Student: The target is the Hpt domain-containing protein from Arthrobacter agilis.

Target sequence: MTRPEHGTRQPTLVDLGVLETLESHLDDARAAHAFVLDYIEGFAERFLRLNVALGDRDLPAAHDAALSLRSSSSMAGAPRLAAHAARLEDAITHGDLQASRQALALIGPCGLETVSELRSLYLNRVLQGSV

Starting minibinder: SVLEEALSQFRIAYDFVIRADPEAREELEELRSEFREIVAEARPAEPGGDPGATRDAIRRLIDLVEKMADLAESESYRKFVRFALSRIEALADA

Backbone model:
Amino acid sequence: MTRPEHGTRQPTLVDLGVLETLESHLDDARAAHAFVLDYIEGFAERFLRLNVALGDRDLPAAHDAALSLRSSSSMAGAPRLAAHAARLEDAITHGDLQASRQALALIGPCGLETVSELRSLYLNRVLQGSV
Amino acid sequence: SVLEEALSQFRIAYDFVIRADPEAREELEELRSEFREIVAEARPAEPGGDPGATRDAIRRLIDLVEKMADLAESESYRKFVRFALSRIEALADA
């Protein structure tokens, strides 16, 4: 019987295949580019929202913020950050504040790395590839 | 839950468009107000909730996303909003 491990087959930080699929689905690479730029620029605010909600013990707000981060990260091709957000979401649902703090501690560094890699590998590559 | 996923799809689209299209900001803020009403009226106090209330909330959410698509000035933003709409419609069929 296989059971999930913590960080099970740690997802990749950035999955450009997800973004290629998004571009095909939208039939518009510019729309996908604009979404990723907005995701990158909005991460600090999403992360702040998580920290404030958990610090205030406002679990409904924290759950909403974690779900939002998971959903947007999945769509932006950030499966590792999405996995951390999913763990936080689950910990909040179970009222497990220690697990919540542990997941939150991973989200910050992972998010900064994710933003940097999306900018470098996707946004810069798309612009440079057009020239 | 299905409702929570649909609300998240709306929030992703809204946050994207309001940053990208400042000229529509006033009209978009009215949509946020209506969104908050949908959330407040559909929020179940108990696990499971009322399936009819959930379906009604998702229908109202679809109407809001259609209004958002009408407000988007650029074709890129409109296509993104329509993608969010299709995801919410798929959730409504589940």
């Amino acid at each position: 019987m296989t059971r999930p491990e913590h960080g099970t087959r740690q997802p990749t930080l950035v999955d450009l295949g997800v973004l290629e699929t998004l571009e095909s689905h939208l039939d518009d690479a510019r729309a996908a580019h604009a979404f990723v730029l907005d995701y990158i620029e909005g991460f600090a605010e999403r992360f702040l929202r998580l920290n404030v909600a958990l610090g205030d013990r406002d679990l409904p707000a924290a759950h909403d913020a974690a779900l939002s981060l998971r959903s947007s990260s999945s769509m932006a091709g950030a499966p590792r950050l999405a996995a951390h957000a999913a763990r936080l979401e689950d910990a909040i649902t179970h009222g497990d504040l220690q697990a919540s703090r542990q997941a939150l501690a991973l989200i910050g560094p992972c998010g900064l790395e994710t933003v940097s890699e999306l900018r470098s590998l996707y946004l810069n590559r798309v612009l440079q590839g057009s020239v | 839950s299905v409702l929570e996923e649909a609300l998240s799809q709306f929030r992703i689209a809204y946050d994207f468009v309001i940053r990208a299209d400042p000229e529509a900001r006033e009209e978009l803020e009215e949509l946020r107000s209506e969104f908050r009403e949908i959330v407040a009226e559909a929020r179940p106090a108990e696990p499971g909730g009322d399936p009819g209330a959930t379906r009604d909330a998702i229908r109202r959410l679809i109407d809001l996303v259609e209004k958002m698509a009408d407000l988007a000035e650029s074709e890129s933003y409109r296509k993104f909003v329509r993608f969010a709409l299709s995801r919410i419609e798929a959730l409504a069929d589940a």

Tutor: All the structures and effects we discuss are computed, with predicted complexes assessed at the binding interface and nothing measured.

Student: The first round is S76I, in the binder's fourth helix. What happens?

Tutor: It is predicted to bind better and becomes the reference, the design that replacements are built on and compared with. Serine hydrogen-bonds to the target's D28 and rests against A31. Isoleucine keeps only the A31 contact, while the binder's K79 gains a salt bridge to D28. A nonpolar neighbor may suit that alanine better, with lysine taking over the polar role.

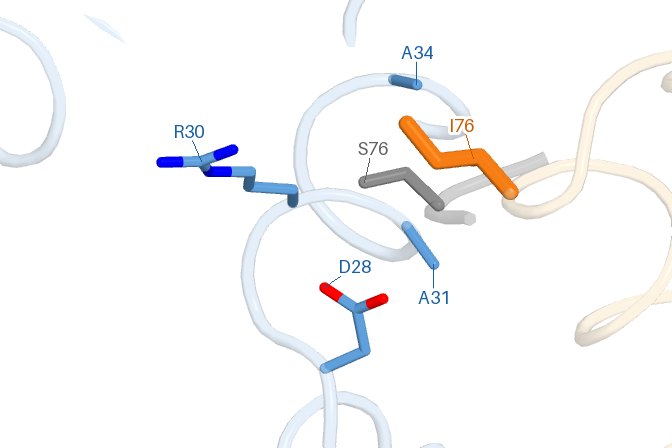
S76I near the target's D28, R30, A31 and A34, with the old side chain gray, the new one orange and target residues blue. Only one of the repeated predictions is pictured each time, with dashes for its possible hydrogen bonds; the description keeps to bonds found in a majority of the models.

Student: What about R19M, in the binder's first helix?

Tutor: Predicted affinity is far lower. Arginine forms salt bridges with the target's D38 and E45, whereas the methionine variant cannot be placed reliably on the target. Methionine is long and flexible but uncharged, so this acidic patch probably needs the positive charge.

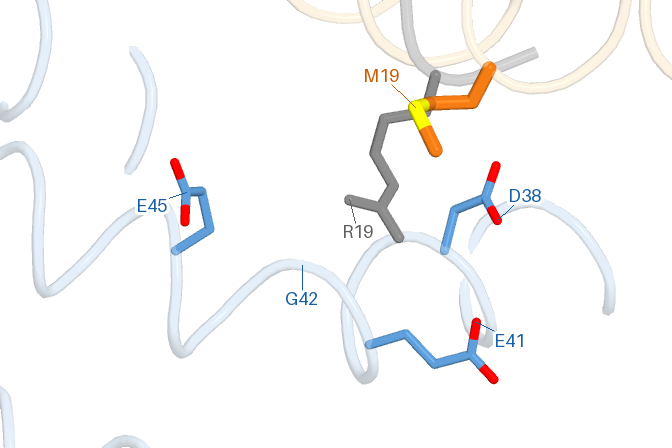
R19M beside the target's D38, E41, G42 and E45.

Student: How does R87D, in helix four, fare?

Tutor: It is predicted to be deleterious. Arginine lies against the target's M75 in the starting design, but has no lasting contact in the reference, and neither does aspartate. The binder's E5 even gains a salt bridge to the target's R70, so the contacts do not explain the loss.

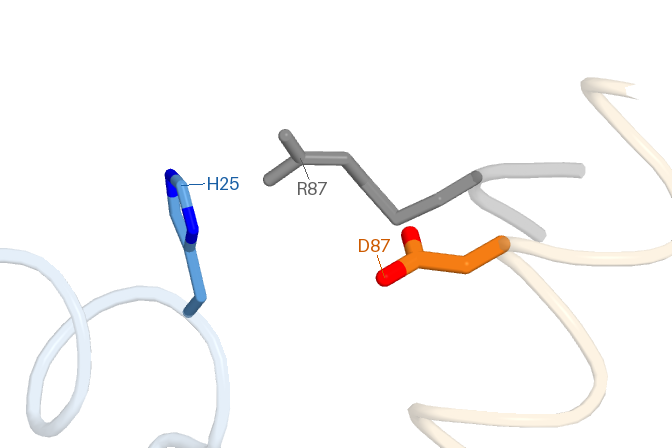
R87D with the target's H25.

Student: And F80L, in the same helix?

Tutor: That variant is predicted to bind worse. Phenylalanine nestles against the target's L26, F35 and M75; leucine keeps the first two but trades M75 for A31. The binder's I12 and F16 also lose contact with the target's F35 and A34, respectively. The replacement seems to disturb hydrophobic packing beyond its own position.

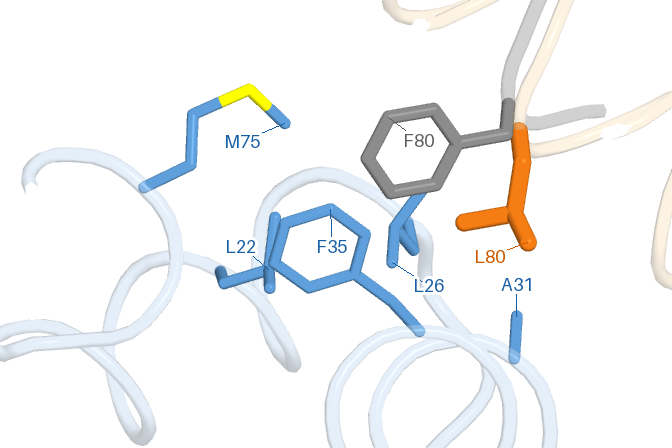
F80L among the target's L22, L26, A31, F35 and M75.

Student: Back in helix one, what does F16K do?

Tutor: It is predicted to bind much worse. The phenylalanine ring covers the target's A34, F35 and D38, and with lysine no dependable binding arrangement emerges. A positive charge near D38 might look attractive, but it probably cannot make up for the ring's broad nonpolar surface.

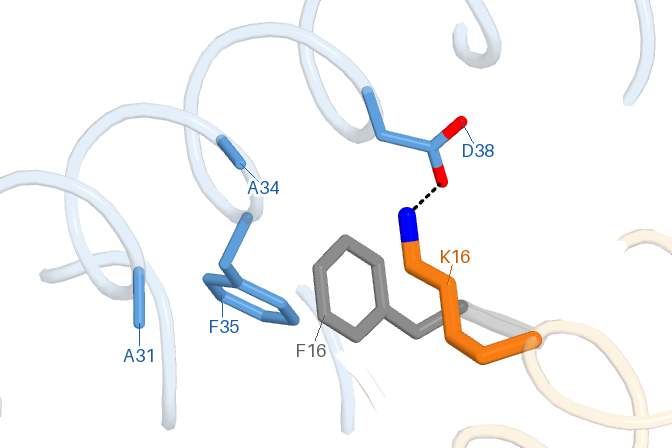
F16K facing the target's A31, A34, F35 and D38.

Student: What about F16Y?

Tutor: Predicted affinity is lower. Tyrosine keeps the same contacts with the target's A34, F35 and D38, and adds a hydrogen bond to the F35 backbone, so no lost contact accounts for this. Possibly, pulling the hydroxyl out of water costs more than the new bond returns. Both replacements here suggest a preference for a wholly nonpolar side chain.

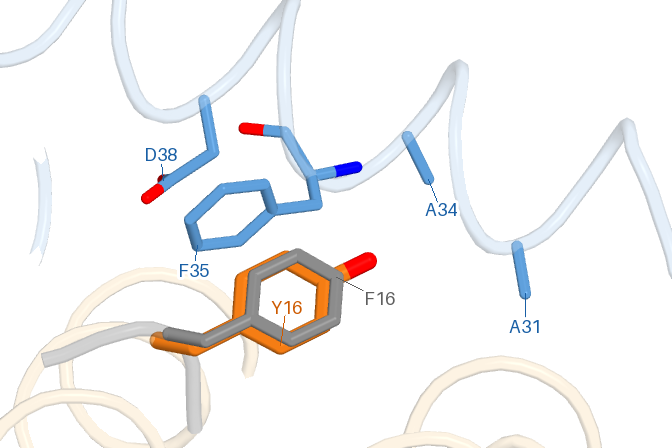
F16Y with the target's A31, A34, F35 and D38.

Student: What comes of E73K, in a binder loop?

Tutor: It is predicted to be neutral, and the reference stays as it is. Neither glutamate nor lysine makes a persistent contact with the target, which is probably why reversing the charge matters so little.

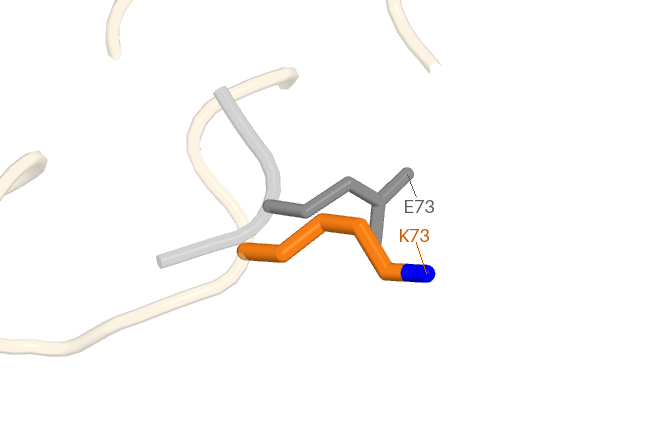
E73K, with no target residue near enough to be drawn.

Student: How about D15F, in helix one?

Tutor: The replacement is predicted to be strongly deleterious. Aspartate makes a salt bridge with the target's R46 and a hydrogen bond with S68. Phenylalanine can supply neither, and the modelled complex becomes uncertain. This spot appears to call for a compact, negatively charged partner.

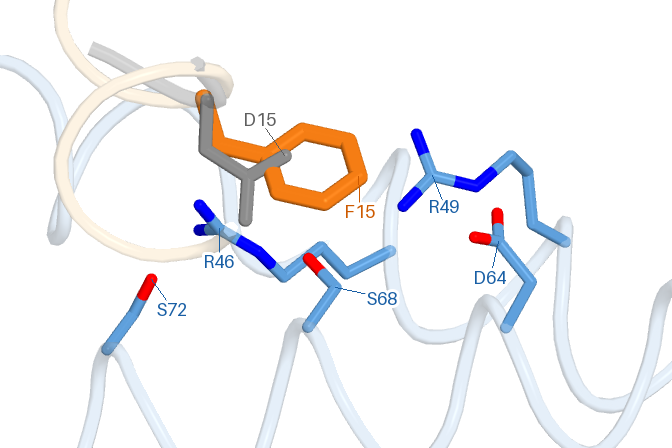
D15F, laid onto the earlier design's pose, near the target's R46, R49, D64, S68 and S72.

Student: What does I76F give in helix four?

Tutor: A design predicted to bind worse. Isoleucine touches the target's A31, and phenylalanine reaches both A31 and A34, but the binder's K79 no longer rests against the target's D28. The ring may gain its contact at a neighbor's expense. With serine also behind isoleucine, a medium-sized hydrophobic residue seems the best fit.

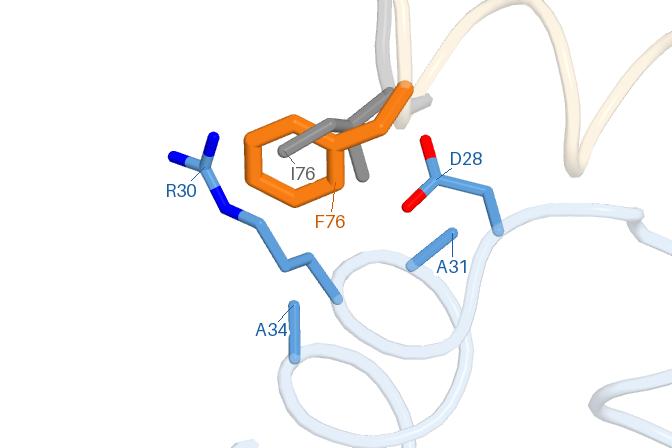
I76F near the target's D28, R30, A31 and A34.

Student: And F83S, farther along that helix?

Tutor: Its predicted affinity is lower. Phenylalanine sits against the target's L22, H25, L26 and M75, while serine only grazes L26, presumably leaving this largely hydrophobic patch uncovered. The binder's R19 also ends up near the target's R46, where like charges could repel.

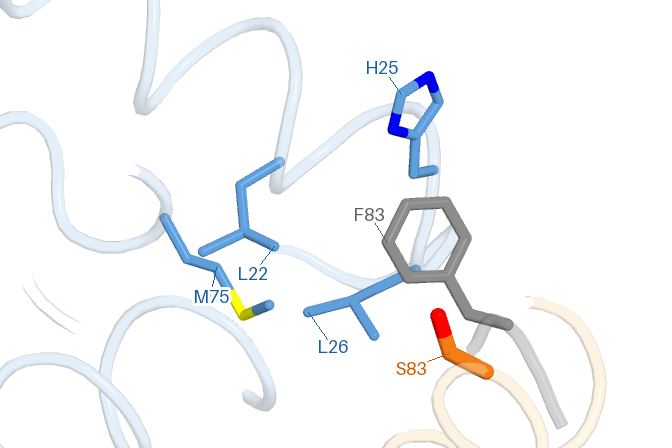
F83S among the target's L22, H25, L26 and M75.

Student: What is the outcome for R19Y?

Tutor: It is predicted to bind far worse. Tyrosine cannot reproduce arginine's salt bridges to the target's D38 and E45, and, as with methionine, the binder has no well-defined placement. Two quite different uncharged residues giving the same result strengthens the inference that charge matters here.

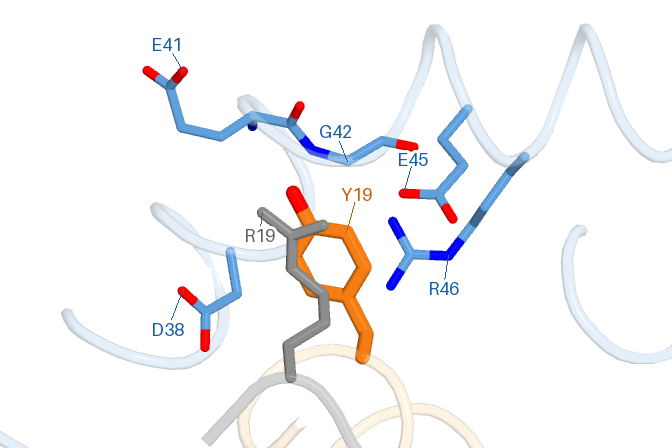
R19Y beside the target's D38, E41, G42, E45 and R46.

Student: How does S8L, early in helix one, turn out?

Tutor: It is predicted to be deleterious. Serine hydrogen-bonds to the target's S71, and leucine exchanges that for contact with L67. Two leucines usually pair well, but the added bulk may be hard to accommodate against this target helix.

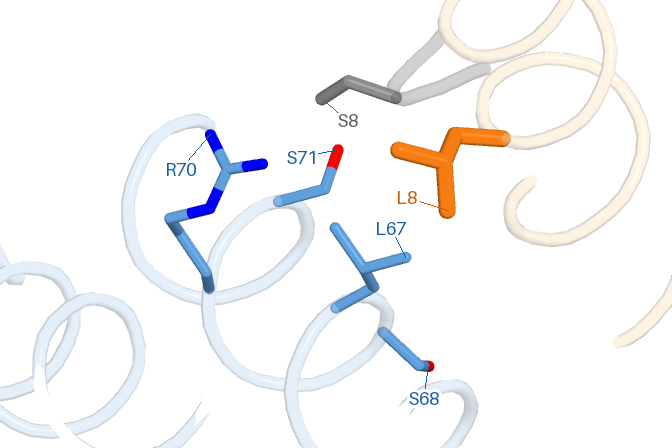
S8L facing the target's L67, S68, R70 and S71.

Student: And S8G?

Tutor: Predicted affinity is higher, so the design with S76I+S8G is now the reference. Glycine also gives up the hydrogen bond to the target's S71, and only brushes L67 and S71. That bond is evidently dispensable in the model. Having no side chain may let the helices sit more comfortably together, even though glycine generally makes a helix less stable.

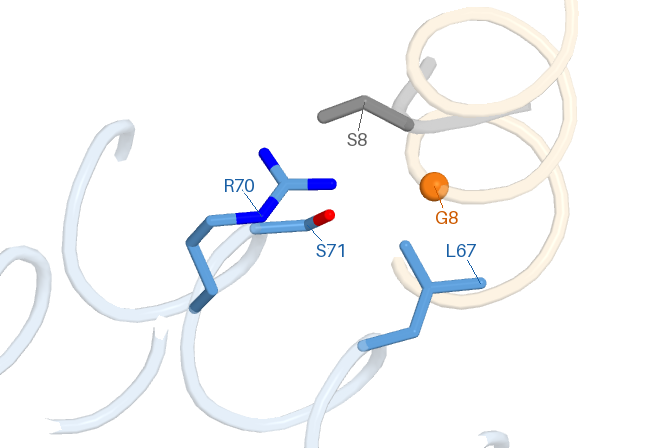
S8G near the target's L67, R70 and S71.

Student: What does G8H do?

Tutor: It is predicted to bind much worse. Where glycine makes only light contact, histidine presses against the target's D64 and L67 and hydrogen-bonds to D64. The binder's E5 gains a salt bridge to the target's R70, but the binder's I12 loses the target's M75, and its D15 loses the salt bridge to R46. All the variants here fit the idea that space is tight and bulk displaces more valuable interactions.

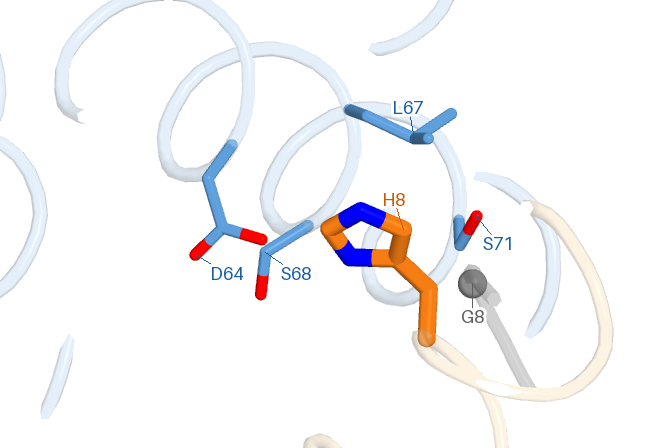
G8H with the target's D64, L67, S68 and S71.

Student: What happens with F80P, in helix four?

Tutor: Predicted affinity is far higher, and this replacement joins the reference. Phenylalanine contacts the target's L26, F35 and M75, whereas proline contacts A31 and F35. The binder's K79 takes over from I76 against the target's A31, and the binder's E5 pairs with the target's R70.

Student: Why would proline differ from leucine?

Tutor: The contacts do not settle that. Leucine also trades the target's M75 for A31, and the salt bridge to R70 appears in poorer variants too. Proline restricts the backbone and can bend a helix, so it may reseat this segment against the target. That is an inference, and proline often destabilizes helices.

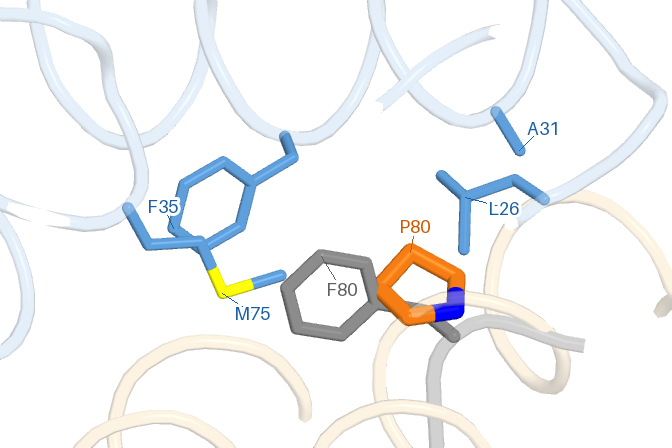
F80P among the target's L26, A31, F35 and M75.

Student: What about A20R, in helix one?

Tutor: It is predicted to bind worse, so alanine stays. Alanine has no consistent contact with the target, while arginine lies against D38 and forms salt bridges with D38 and E41. Those look favorable and do not explain the result. Perhaps the new arginine competes with the binder's adjacent R19, which already uses D38.

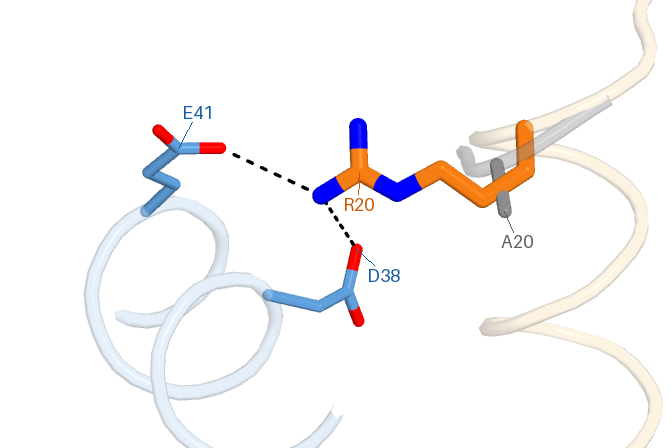
A20R beside the target's D38 and E41.

Student: Which design comes out best overall?

Tutor: The one carrying S8G+S76I+F80P. It is predicted to bind far better than the starting design, and its interface is modelled with confidence.

Final sequence: SVLEEALGQFRIAYDFVIRADPEAREELEELRSEFREIVAEARPAEPGGDPGATRDAIRRLIDLVEKMADLAESEIYRKPVRFALSRIEALADA

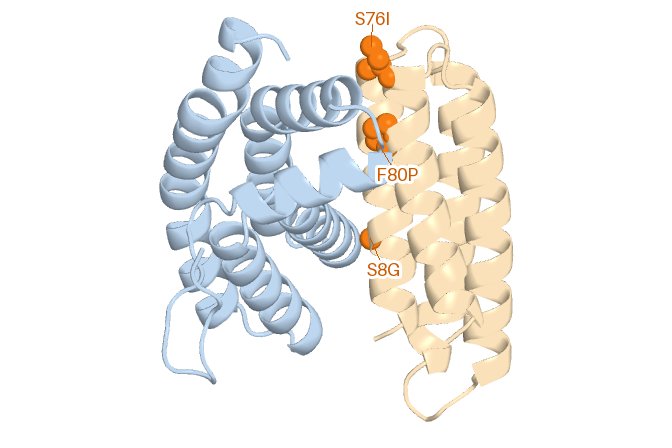
The whole final complex, with the target pale blue, the binder pale orange and the side chains that differ from the start as orange spheres.

Student: So what does this target want from a binder?

Tutor: The predictions favor a hydrophobic center bordered by matched charges, supplied mainly by helices one and four. Binder position 16 prefers phenylalanine against the target's A34, F35 and D38, and position 83 favors a large nonpolar side chain over L22, H25, L26 and M75. The binder's I12, which no round replaces, contacts the target's F35, S71, S72 and M75.

Around that center, the predictions favor an acid at binder position 15 for the target's R46 and a base at 19 for D38. The final model also has salt bridges from the binder's E5, R11 and K79 to the target's R70, D64 and D28, respectively, though none is tested directly. For shape, the preferred binder residues are glycine at 8, isoleucine at 76, now against the target's R30, and proline at 80.

Student: And what should a designer avoid?

Tutor: On the binder, the predictions disfavor bulk at 8, uncharged residues at 15 or 19, polar groups at 16, arginine at 20, phenylalanine at 76, leucine at 80, serine at 83 and aspartate at 87. They also argue against choosing a side chain just for the contacts it adds, since a new bond can come with a poorer fit across the whole interface.